# A nanobody against a Sporocytophaga TIGR04076 family protein

The target was a TIGR04076 family protein from Sporocytophaga: METTQTYLKEIFATDQGAVYQCDKEGNFLLDFAGQTSAFKFPCFFALRKRINQIDLAKMISNPDTSSDIEIICPCGSNRVFVLNTMEIIQLKDLLNGAKVMMELNSILFERLYRVAV

The starting nanobody, numbered sequentially along its chain, was: QVQLVESGGGLVQAGGSLRLSCAASGYTISNARMGWFRQAPGKEREGVAAMDVGGGFVLYADSVKGRFTISRDKGKNTVYLQMDSLKPEDTATYYCAALRILSRLDSADHWGQGTQVTVSS

Predicted structure:
């Protein structure tokens, strides 16, 4: 059976994962911890906001090993994230870097294409 | 023991076509990230095309977009690279790789031995 291909463009990558823009509108693809998940724009940024709200200092200072795990059930995805403190840092860096690259690409596109017309 | 074996290379005239195959053994491609890379003598290895096989997500180098097509056959545990409208600058050894990060060549865990593609003018 034919499987429709979705074309990707890398937004940002680290040694632990990547974020891509899907050519078919409205979705980002997050590759993290060996799994890929598609997110629409609002759900992607909600995930980023959620990960940034985790109080890592509190988790690290707590000797209870059950507090070393954070569980995130993002909107618009069946993927559940079960994250230790290192994975939280890695995912946080990945999502924040992707946001920065989206903002930089938008600014560069505006300046380059306005002048060229 | 993971093995990736490329085949289908050869000599072809400019404008011609070839289909490369990468057969995997000891490694299931169903949820893998598979890539094709190439290296010409005296040049750096470069990514050509990659696929997240389970999701059908693909990524192409700008130089081959519209001419090359990556595909797979999960039942045969094989990834393909259909190369159309070949140019002399496509001449290289082509490698298949299993990747941890789809767009990152340095994330390759396993490589094949390579298959030579030569495009005559």
């Amino acid at each position: 059976m034919e499987t429709t291909q979705t074309y990707l463009k890398e937004i940002f990558a680290t040694d632990q994962g990547a974020v891509y823009q899907c050519d078919k509108e409205g979705n980002f693809l997050l590759d993290f911890a060996g799994q890929t998940s598609a997110f629409k724009f609002p759900c992607f940024f909600a995930l980023r906001k959620r990960i940034n709200q985790i109080d890592l200092a509190k988790m690290i200072s707590n000797p209870d090993t059950s507090s070393d795990i954070e569980i995130i059930c993002p909107c618009g995805s069946n993927r559940v994230f079960v994250l230790n403190t290192m994975e939280i840092i890695q995912l946080k860096d990945l999502l924040n870097g992707a946001k920065v690259m989206m903002e930089l690409n938008s600014i560069l596109f505006e300046r380059l294409y306005r002048v060229a017309v | 023991q993971v093995q990736l074996v490329e085949s289908g290379g050869g000599l072809v005239q400019a404008g011609g076509s070839l289909r490369l195959s990468c057969a995997a053994s000891g490694y299931t491609i169903s949820n893998a990230r598979m890539g094709w890379f190439r290296q010409a003598p005296g040049k750096e290895r470069e990514g050509v095309a990659a696929m997240d096989v389970g999701g059908g997500f693909v990524l192409y180098a700008d130089s081959v977009k519209g001419r090359f097509t990556i595909s797979r056959d999960k039942g045969k545990n094989t990834v393909y690279l259909q190369m159309d409208s070949l140019k002399p600058e496509d001449t290289a050894t082509y490698y298949c790789a299993a990747l941890r990060i789809l767009s990152r060549l340095d994330s390759a865990d396993h490589w094949g031995q390579g298959t030579q593609v030569t495009v005559s003018s």

Every structure and every effect on binding was predicted from a computed model of the interface, not measured.

## CDR2 and CDR3 on the target's strands and loops

Trial 1 combined F57Y, S103T and S107R, and ranked lower than the starting design, which remained the baseline. In CDR2, Tyr57 lay against target Thr6, Leu8 and Leu29, as phenylalanine had. In CDR3, Arg107 formed a salt bridge with target Asp15, where serine had lacked a steady partner. Thr103 kept the hydrogen bond to target Glu10 but lost those to target Tyr20, which may have offset the gain.

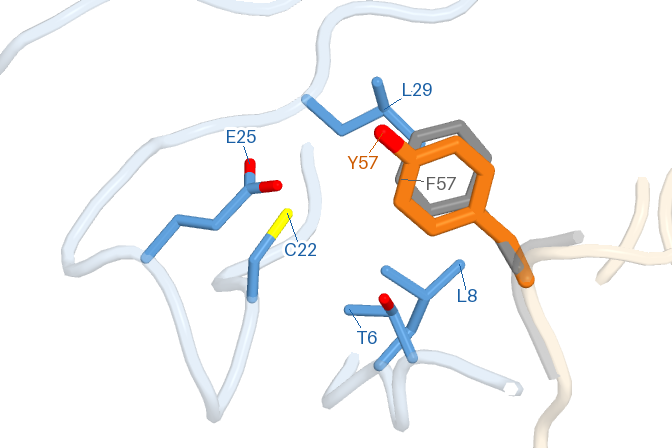
F57Y beside target Thr6, Leu8 and Leu29, with the old side chain gray, the new one orange and target residues blue. In every panel, a dashed line is a polar contact in that particular model; the text follows the consensus of the predictions, so the two can differ.

Trial 2 made F57Y, R104L and S107R, and predicted binding was stronger. Arg107 again paired with target Asp15, and this time Tyr57 also hydrogen-bonded to target Glu25. Arg104 had rested on target Ala13, whereas Leu104 bonded through its backbone to target Glu10. The design lost the contacts of Met51 with target Gln5, Asp52 with target Thr36, and the Ser103 backbone with target Tyr20. Comparison with trial 1 suggested that gaining Leu104, keeping Ser103, or both made the difference. All three mutations entered the baseline.

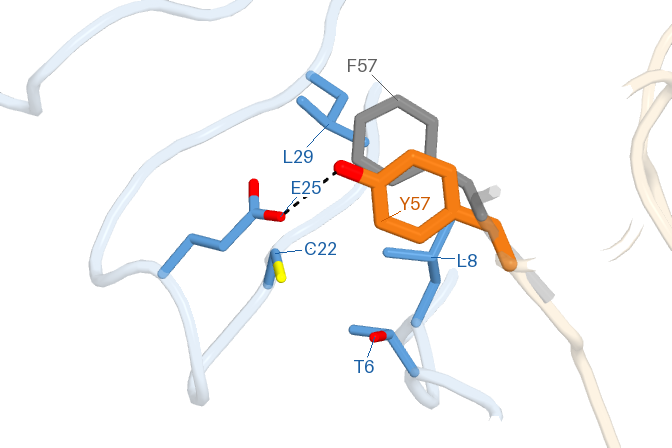
F57Y among target Thr6, Leu8, Glu25 and Leu29.

In trial 3, L102I and L104I had a negative predicted effect. Ile102 kept leucine's contacts with target Tyr20 and also reached target Leu8 and Asp31, while Arg33 gained contacts at target Asp31 and Gly34. However, both position 104 and Ser103 lost their hydrogen bonds to target Glu10. Isoleucine branches next to the backbone and may have bent CDR3 away from that carboxylate.

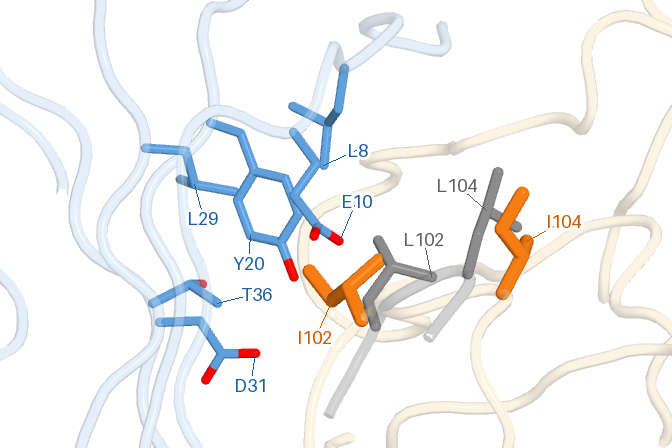
L102I and L104I with target Leu8, Glu10, Tyr20 and Asp31.

## Around target Leu8, Gly17 and Tyr20

Trial 4, G56S with L59D, was predicted to be severely damaging. In the baseline, Gly56 paired backbone to backbone with target Thr6, and Leu59 lay against target Leu8 and Tyr20. The variant could not be placed reliably, so its contacts were unknown. Burying a carboxylate against those largely nonpolar side chains would probably have been costly.

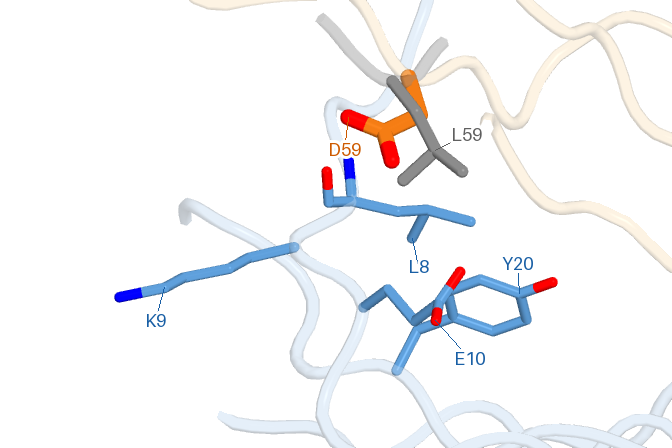
L59D near target Leu8, Glu10 and Tyr20.

With G55S, L59F and L104P, trial 5 ranked far lower and gave no dependable complex. Gly55 had only brushed target Gln5. Phenylalanine may have been too bulky for the site of Leu59, and proline, which has no amide hydrogen, could not have donated the backbone hydrogen bond that Leu104 made with target Glu10.

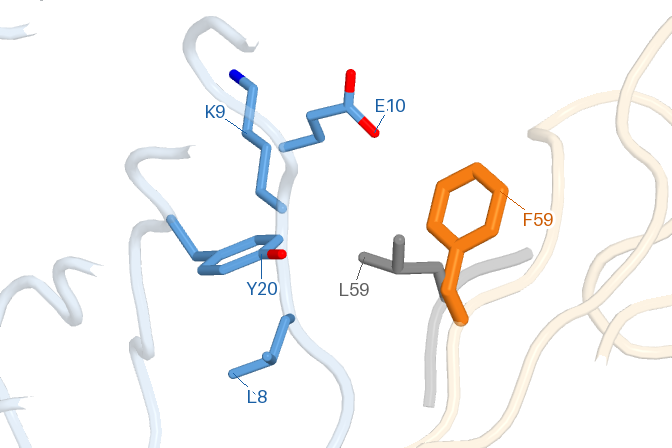
L59F laid onto the earlier pose, near target Leu8, Glu10 and Tyr20.

Trial 6 introduced L59M, I101V and S103N, and predicted binding was much weaker. Leu59 had covered target Leu8 and Tyr20, Ile101 had sat on target Gly17, and Ser103 had bonded to target Glu10. Each replacement was chemically mild, yet together they left the binding mode uncertain, suggesting that shape mattered as well as polarity.

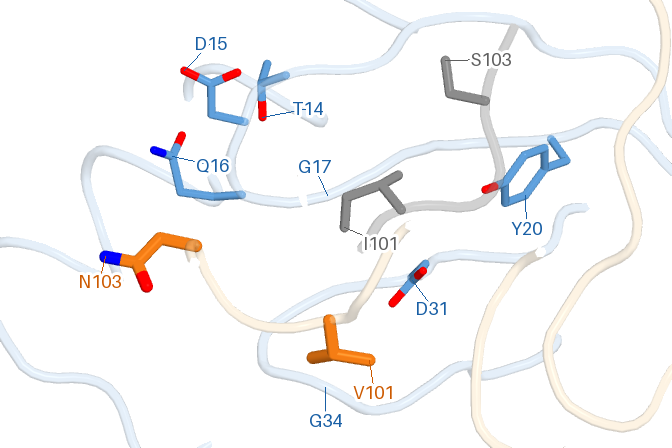
I101V and S103N laid onto the earlier pose, near target Gly17 and Tyr20.

The mutations of trial 7, I101V, L104N and R107M, were predicted to impair binding greatly. No trustworthy arrangement emerged. Neutral methionine could not have kept the salt bridge to target Asp15, and the shorter valine may have left a gap over target Gly17. The Leu104 bond to target Glu10 had used the backbone, so it said little about asparagine's part.

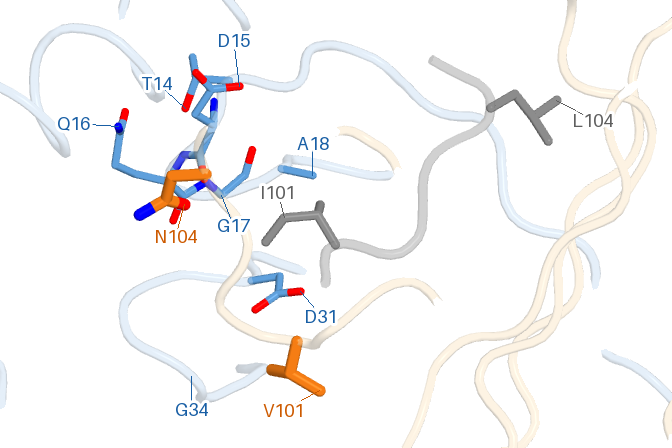
I101V and L104N laid onto the earlier pose, near target Asp15, Gln16 and Gly17.

Trial 8 carried Y57V, L105E and R107K, with a strongly negative predicted effect and no clear placement. Valine lacked the ring and hydroxyl with which Tyr57 had met target Thr6, Leu8, Leu29 and Glu25. Leu105 had grazed target Glu10 and Ala13, so a glutamate there risked repulsion. Lysine kept the charge that suited target Asp15, though not arginine's geometry.

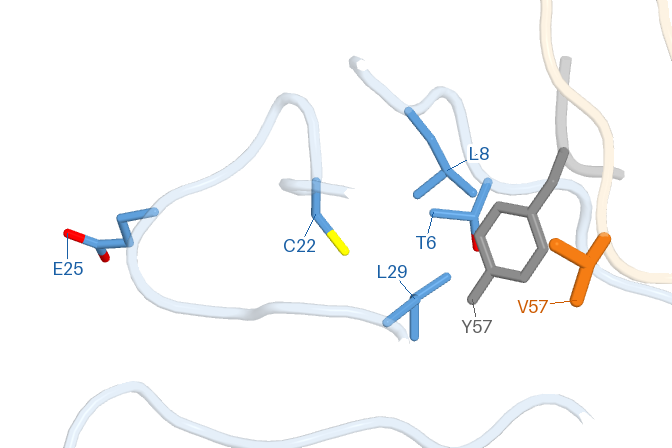
Y57V with target Thr6, Leu8, Glu25 and Leu29.

Y57D, I101E and L102V ranked far lower in trial 9, and the complex was too uncertain to interpret. Acids replaced the ring on target Leu8 and Leu29 and the nonpolar chain on target Gly17, plausibly a poor match for a surface already bearing Asp15, Glu25 and Asp31. Valine also shortened the side chain that had leaned on target Tyr20.

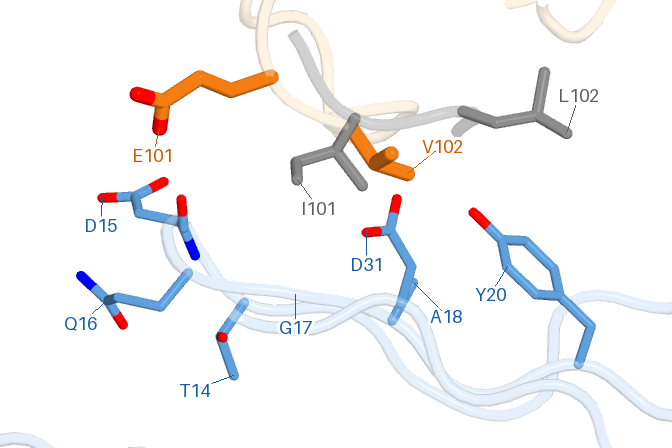
I101E and L102V laid onto the earlier pose, near target Asp15, Gly17, Tyr20 and Asp31.

Trial 10 paired V58F with L59V and was predicted to be highly damaging. Val58 had nestled against target Gln5 and Tyr7 while its backbone bonded to target Thr6 and Leu8, as between neighbouring strands. Enlarging it while trimming Leu59 may have upset that pairing, although there was no reliable structure to confirm this.

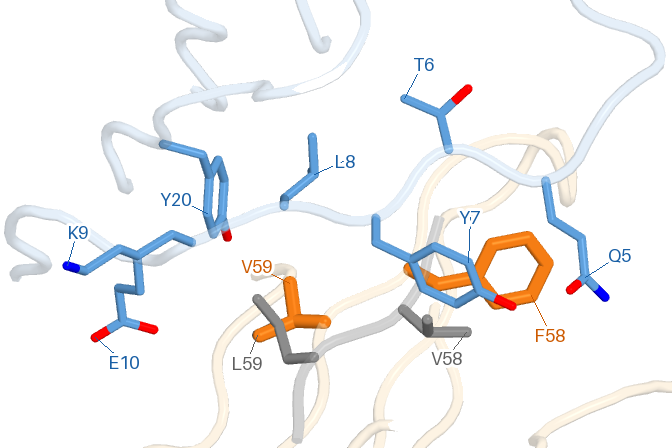
V58F and L59V along target Gln5 to Glu10, with target Tyr20.

Predicted binding was far weaker in trial 11, which made G55T, I101Y and S103H. All three enlarged the side chain, at positions that had faced target Gln5, Gly17 and Glu10 respectively. The nanobody found no convincing position, perhaps because the new rings crowded CDR3 off the surface.

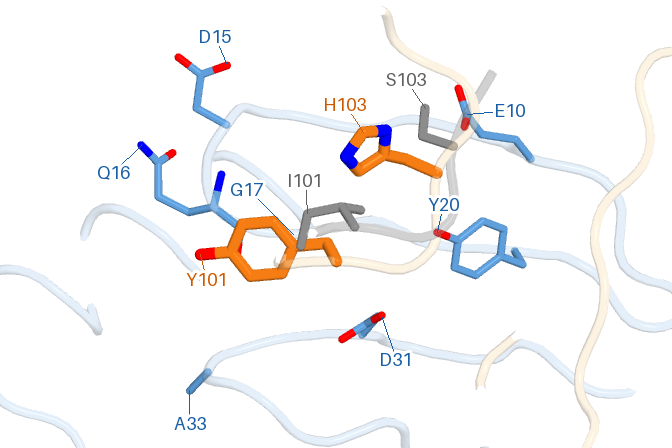
I101Y and S103H near target Glu10, Gly17 and Tyr20.

Trial 12 tested Y57F, L59F and R107K and ranked much lower, with its contacts unresolved. It removed the hydroxyl available to target Glu25, put a rigid ring at the position facing target Leu8 and Tyr20, and changed the cation offered to target Asp15. Preserving each residue's broad chemical class was apparently not enough.

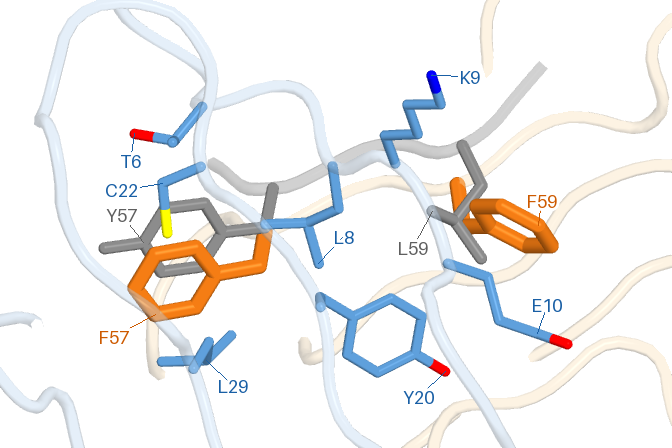
Y57F and L59F with target Thr6, Leu8, Tyr20 and Leu29.

## CDR3 beside target Glu10 and Asp15

In trial 13, S103T and L105G were predicted to be advantageous, and both joined the baseline. Thr103 kept serine's hydrogen bond to target Glu10. Gly105 still skimmed that residue but no longer target Ala13, whose backbone now accepted a hydrogen bond from Arg107. Glycine may have let the loop settle more favorably. S103T had also been part of the lower-ranked trial 1, so it could not be credited alone.

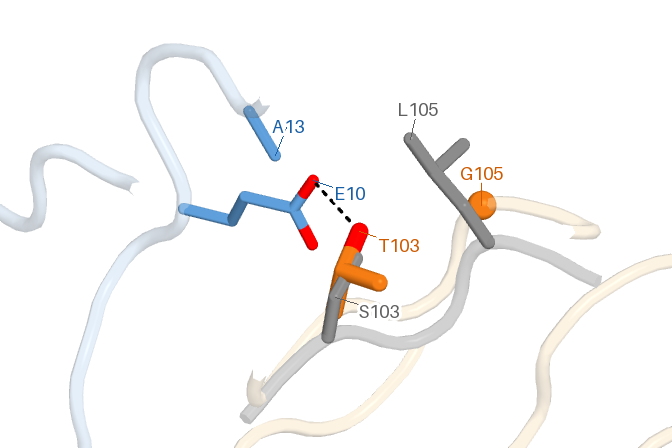
S103T and L105G beside target Glu10 and Ala13.

Trial 14 brought Y57F, L102P and R107I, and the predicted effect was sharply negative, with no credible docking. Arg107 had engaged target Ala13, Thr14 and Asp15, a largely polar role that isoleucine could not fill. Proline may have disrupted the backbone bond from position 102 to target Tyr20, and phenylalanine had no hydroxyl for target Glu25.

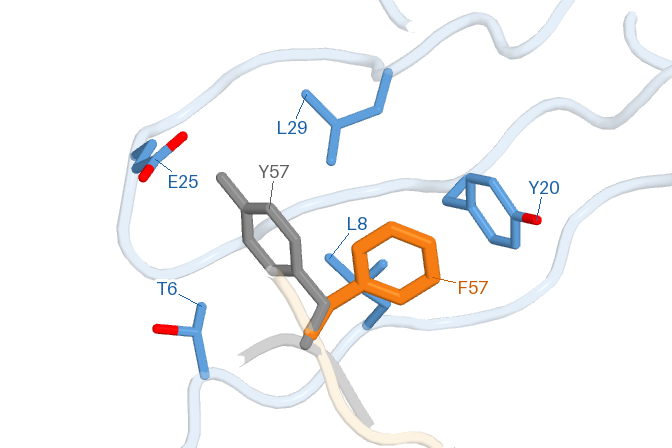
Y57F laid onto the earlier pose, near target Leu8, Glu25 and Leu29.

## CDR1 and target Asp31

R33H and L102F, in trial 15, were predicted to impair binding severely. His33 touched and hydrogen-bonded to target Asp31 in place of arginine's salt bridge. Phe102 shifted its packing from target Tyr20 to Leu29 and Asp31, with backbone bonds to target Tyr20 and Asp31. Contacts appeared at target Thr36 and Gln16, but CDR2 lost those of Gly56 with target Thr6, Tyr57 with target Glu25, and Val58 with target Tyr7. The gains seemed to come at the expense of that CDR2 segment.

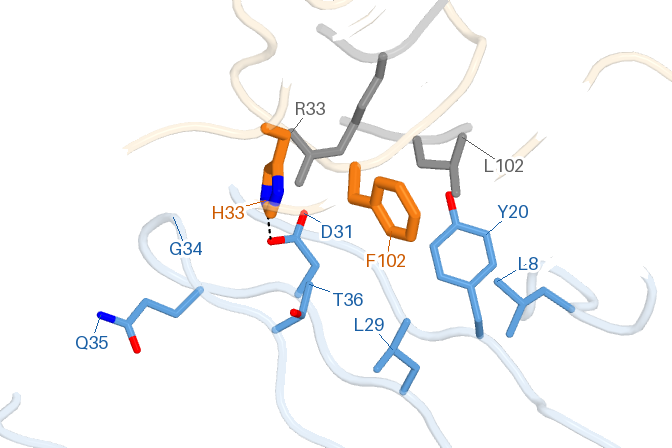
L102F and R33H with target Tyr20, Leu29, Asp31 and Thr36.

Trial 16 made A32G, R33K and G55S, ranked higher and became the baseline. Position 32 had no steady target contact before or after, and position 55 exchanged a glancing contact with target Gln5 for one with Thr4. Lys33 only grazed target Asp31, giving up the salt bridge, and Tyr57 lost its bond to target Glu25. Meanwhile, Met51 regained target Gln5 and Arg100 bonded to the backbone of target Asp15. The mutated residues' own contacts did not explain the result, which may have been indirect.

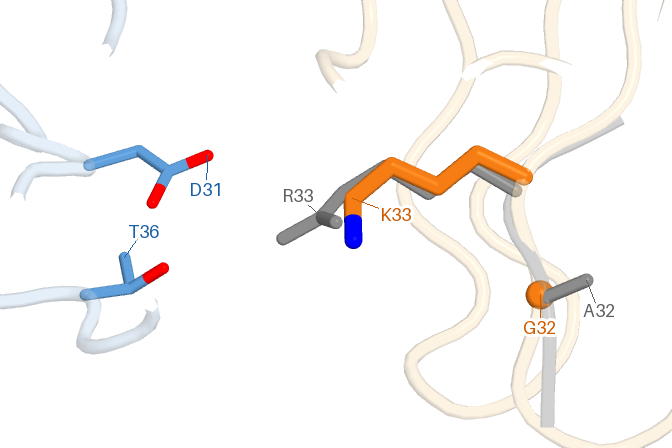
R33K and A32G near target Asp31 and Thr36.

## Binder positions 57 and 107

Trial 17, L104D with R107Y, gave much weaker predicted binding. The nanobody adopted a different pose, in which Asp104 had no steady partner and Tyr107 lightly touched target Glu103 and Arg111 instead of holding target Ala13, Thr14 and Asp15. Adding an acid near target Glu10 while removing a cation probably disfavored the original site.

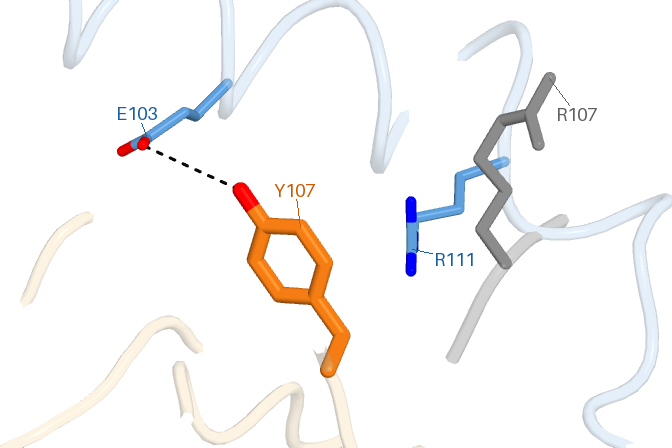
R107Y near target Glu103 and Arg111, with the old binder laid onto the new pose.

In trial 18, Y57H, G105I and R107S were predicted to be very damaging, and no binding mode was well supported. Histidine offered target Thr6, Leu8 and Leu29 a smaller, more polar ring. Isoleucine may have stiffened the loop beside target Glu10, and serine lacked arginine's reach and charge for target Asp15.

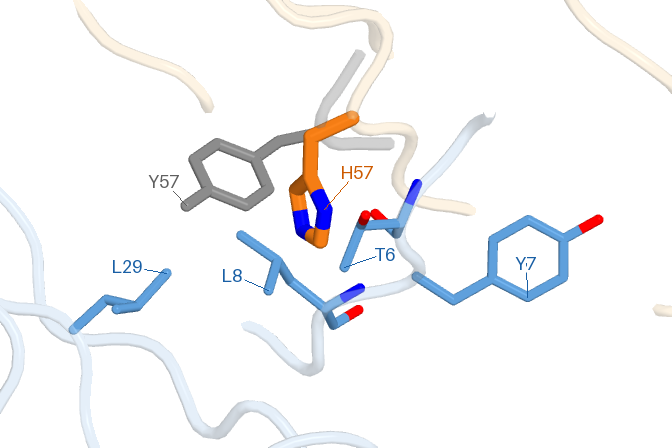
Y57H laid onto the earlier pose, near target Thr6, Leu8 and Leu29.

Trial 19 combined Y57A, L104V and R107Q and ranked far lower, with the nanobody's position in doubt. Alanine removed the ring that had covered target Leu8 and Leu29, and glutamine could not form a salt bridge with target Asp15. Valine, branched like the isoleucine of trial 3, may have disturbed the backbone bond to target Glu10.

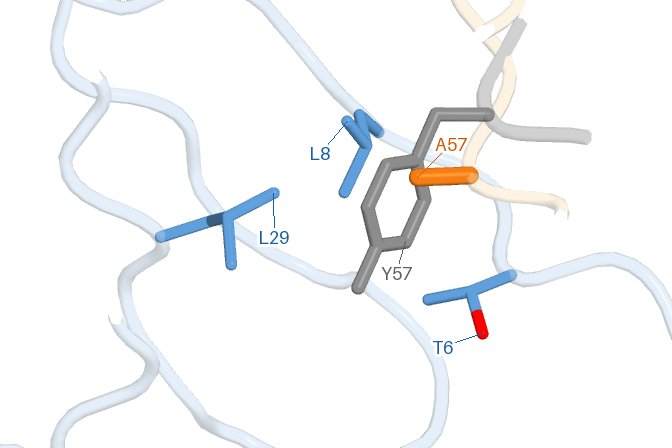
Y57A beside target Thr6, Leu8 and Leu29.

## The interface as a whole

The best design came from trial 16. It carried A32G, R33K, G55S, F57Y, S103T, R104L, L105G and S107R, had a confidently predicted interface and ranked far higher than the start.

Its sequence was: QVQLVESGGGLVQAGGSLRLSCAASGYTISNGKMGWFRQAPGKEREGVAAMDVGSGYVLYADSVKGRFTISRDKGKNTVYLQMDSLKPEDTATYYCAALRILTLGDRADHWGQGTQVTVSS

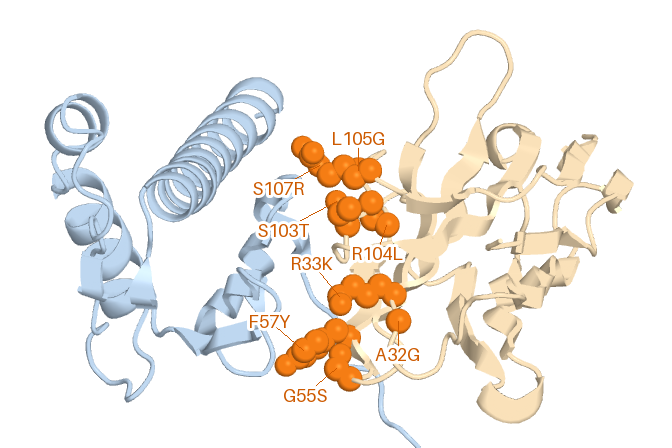
The final complex, with the target pale blue, the binder pale orange and side chains that differ from the start as orange spheres.

The predictions favored a CDR2 that ran along target Gln5 to Leu8, held by the backbones of Gly56 and Val58 and supported by Met51, Tyr60 and Ile70. They favored a tyrosine ring at 57 over target Thr6, Leu8 and Leu29, and leucine at 59 against target Leu8, Glu10 and Tyr20.

In CDR3, they favored nonpolar Ile101 and Leu102 on target Gly17 and Tyr20, a small hydroxyl side chain at 103 and the backbone of Leu104 for target Glu10, and glycine at 105 alongside Thr103. Arginines at 100 and 107 held the backbone and side chain of target Asp15, respectively. The salt bridge to target Asp31 and the hydrogen bond to target Glu25 were dispensable.

The predictions disfavored designs that added acids to this interface, put larger rings at 58, 59, 101 or 102, placed proline at 102 or 104, or replaced Tyr57, Leu59 or Arg107 even conservatively. Because every trial changed several residues, these preferences applied to combinations, and each residue's share remained an inference.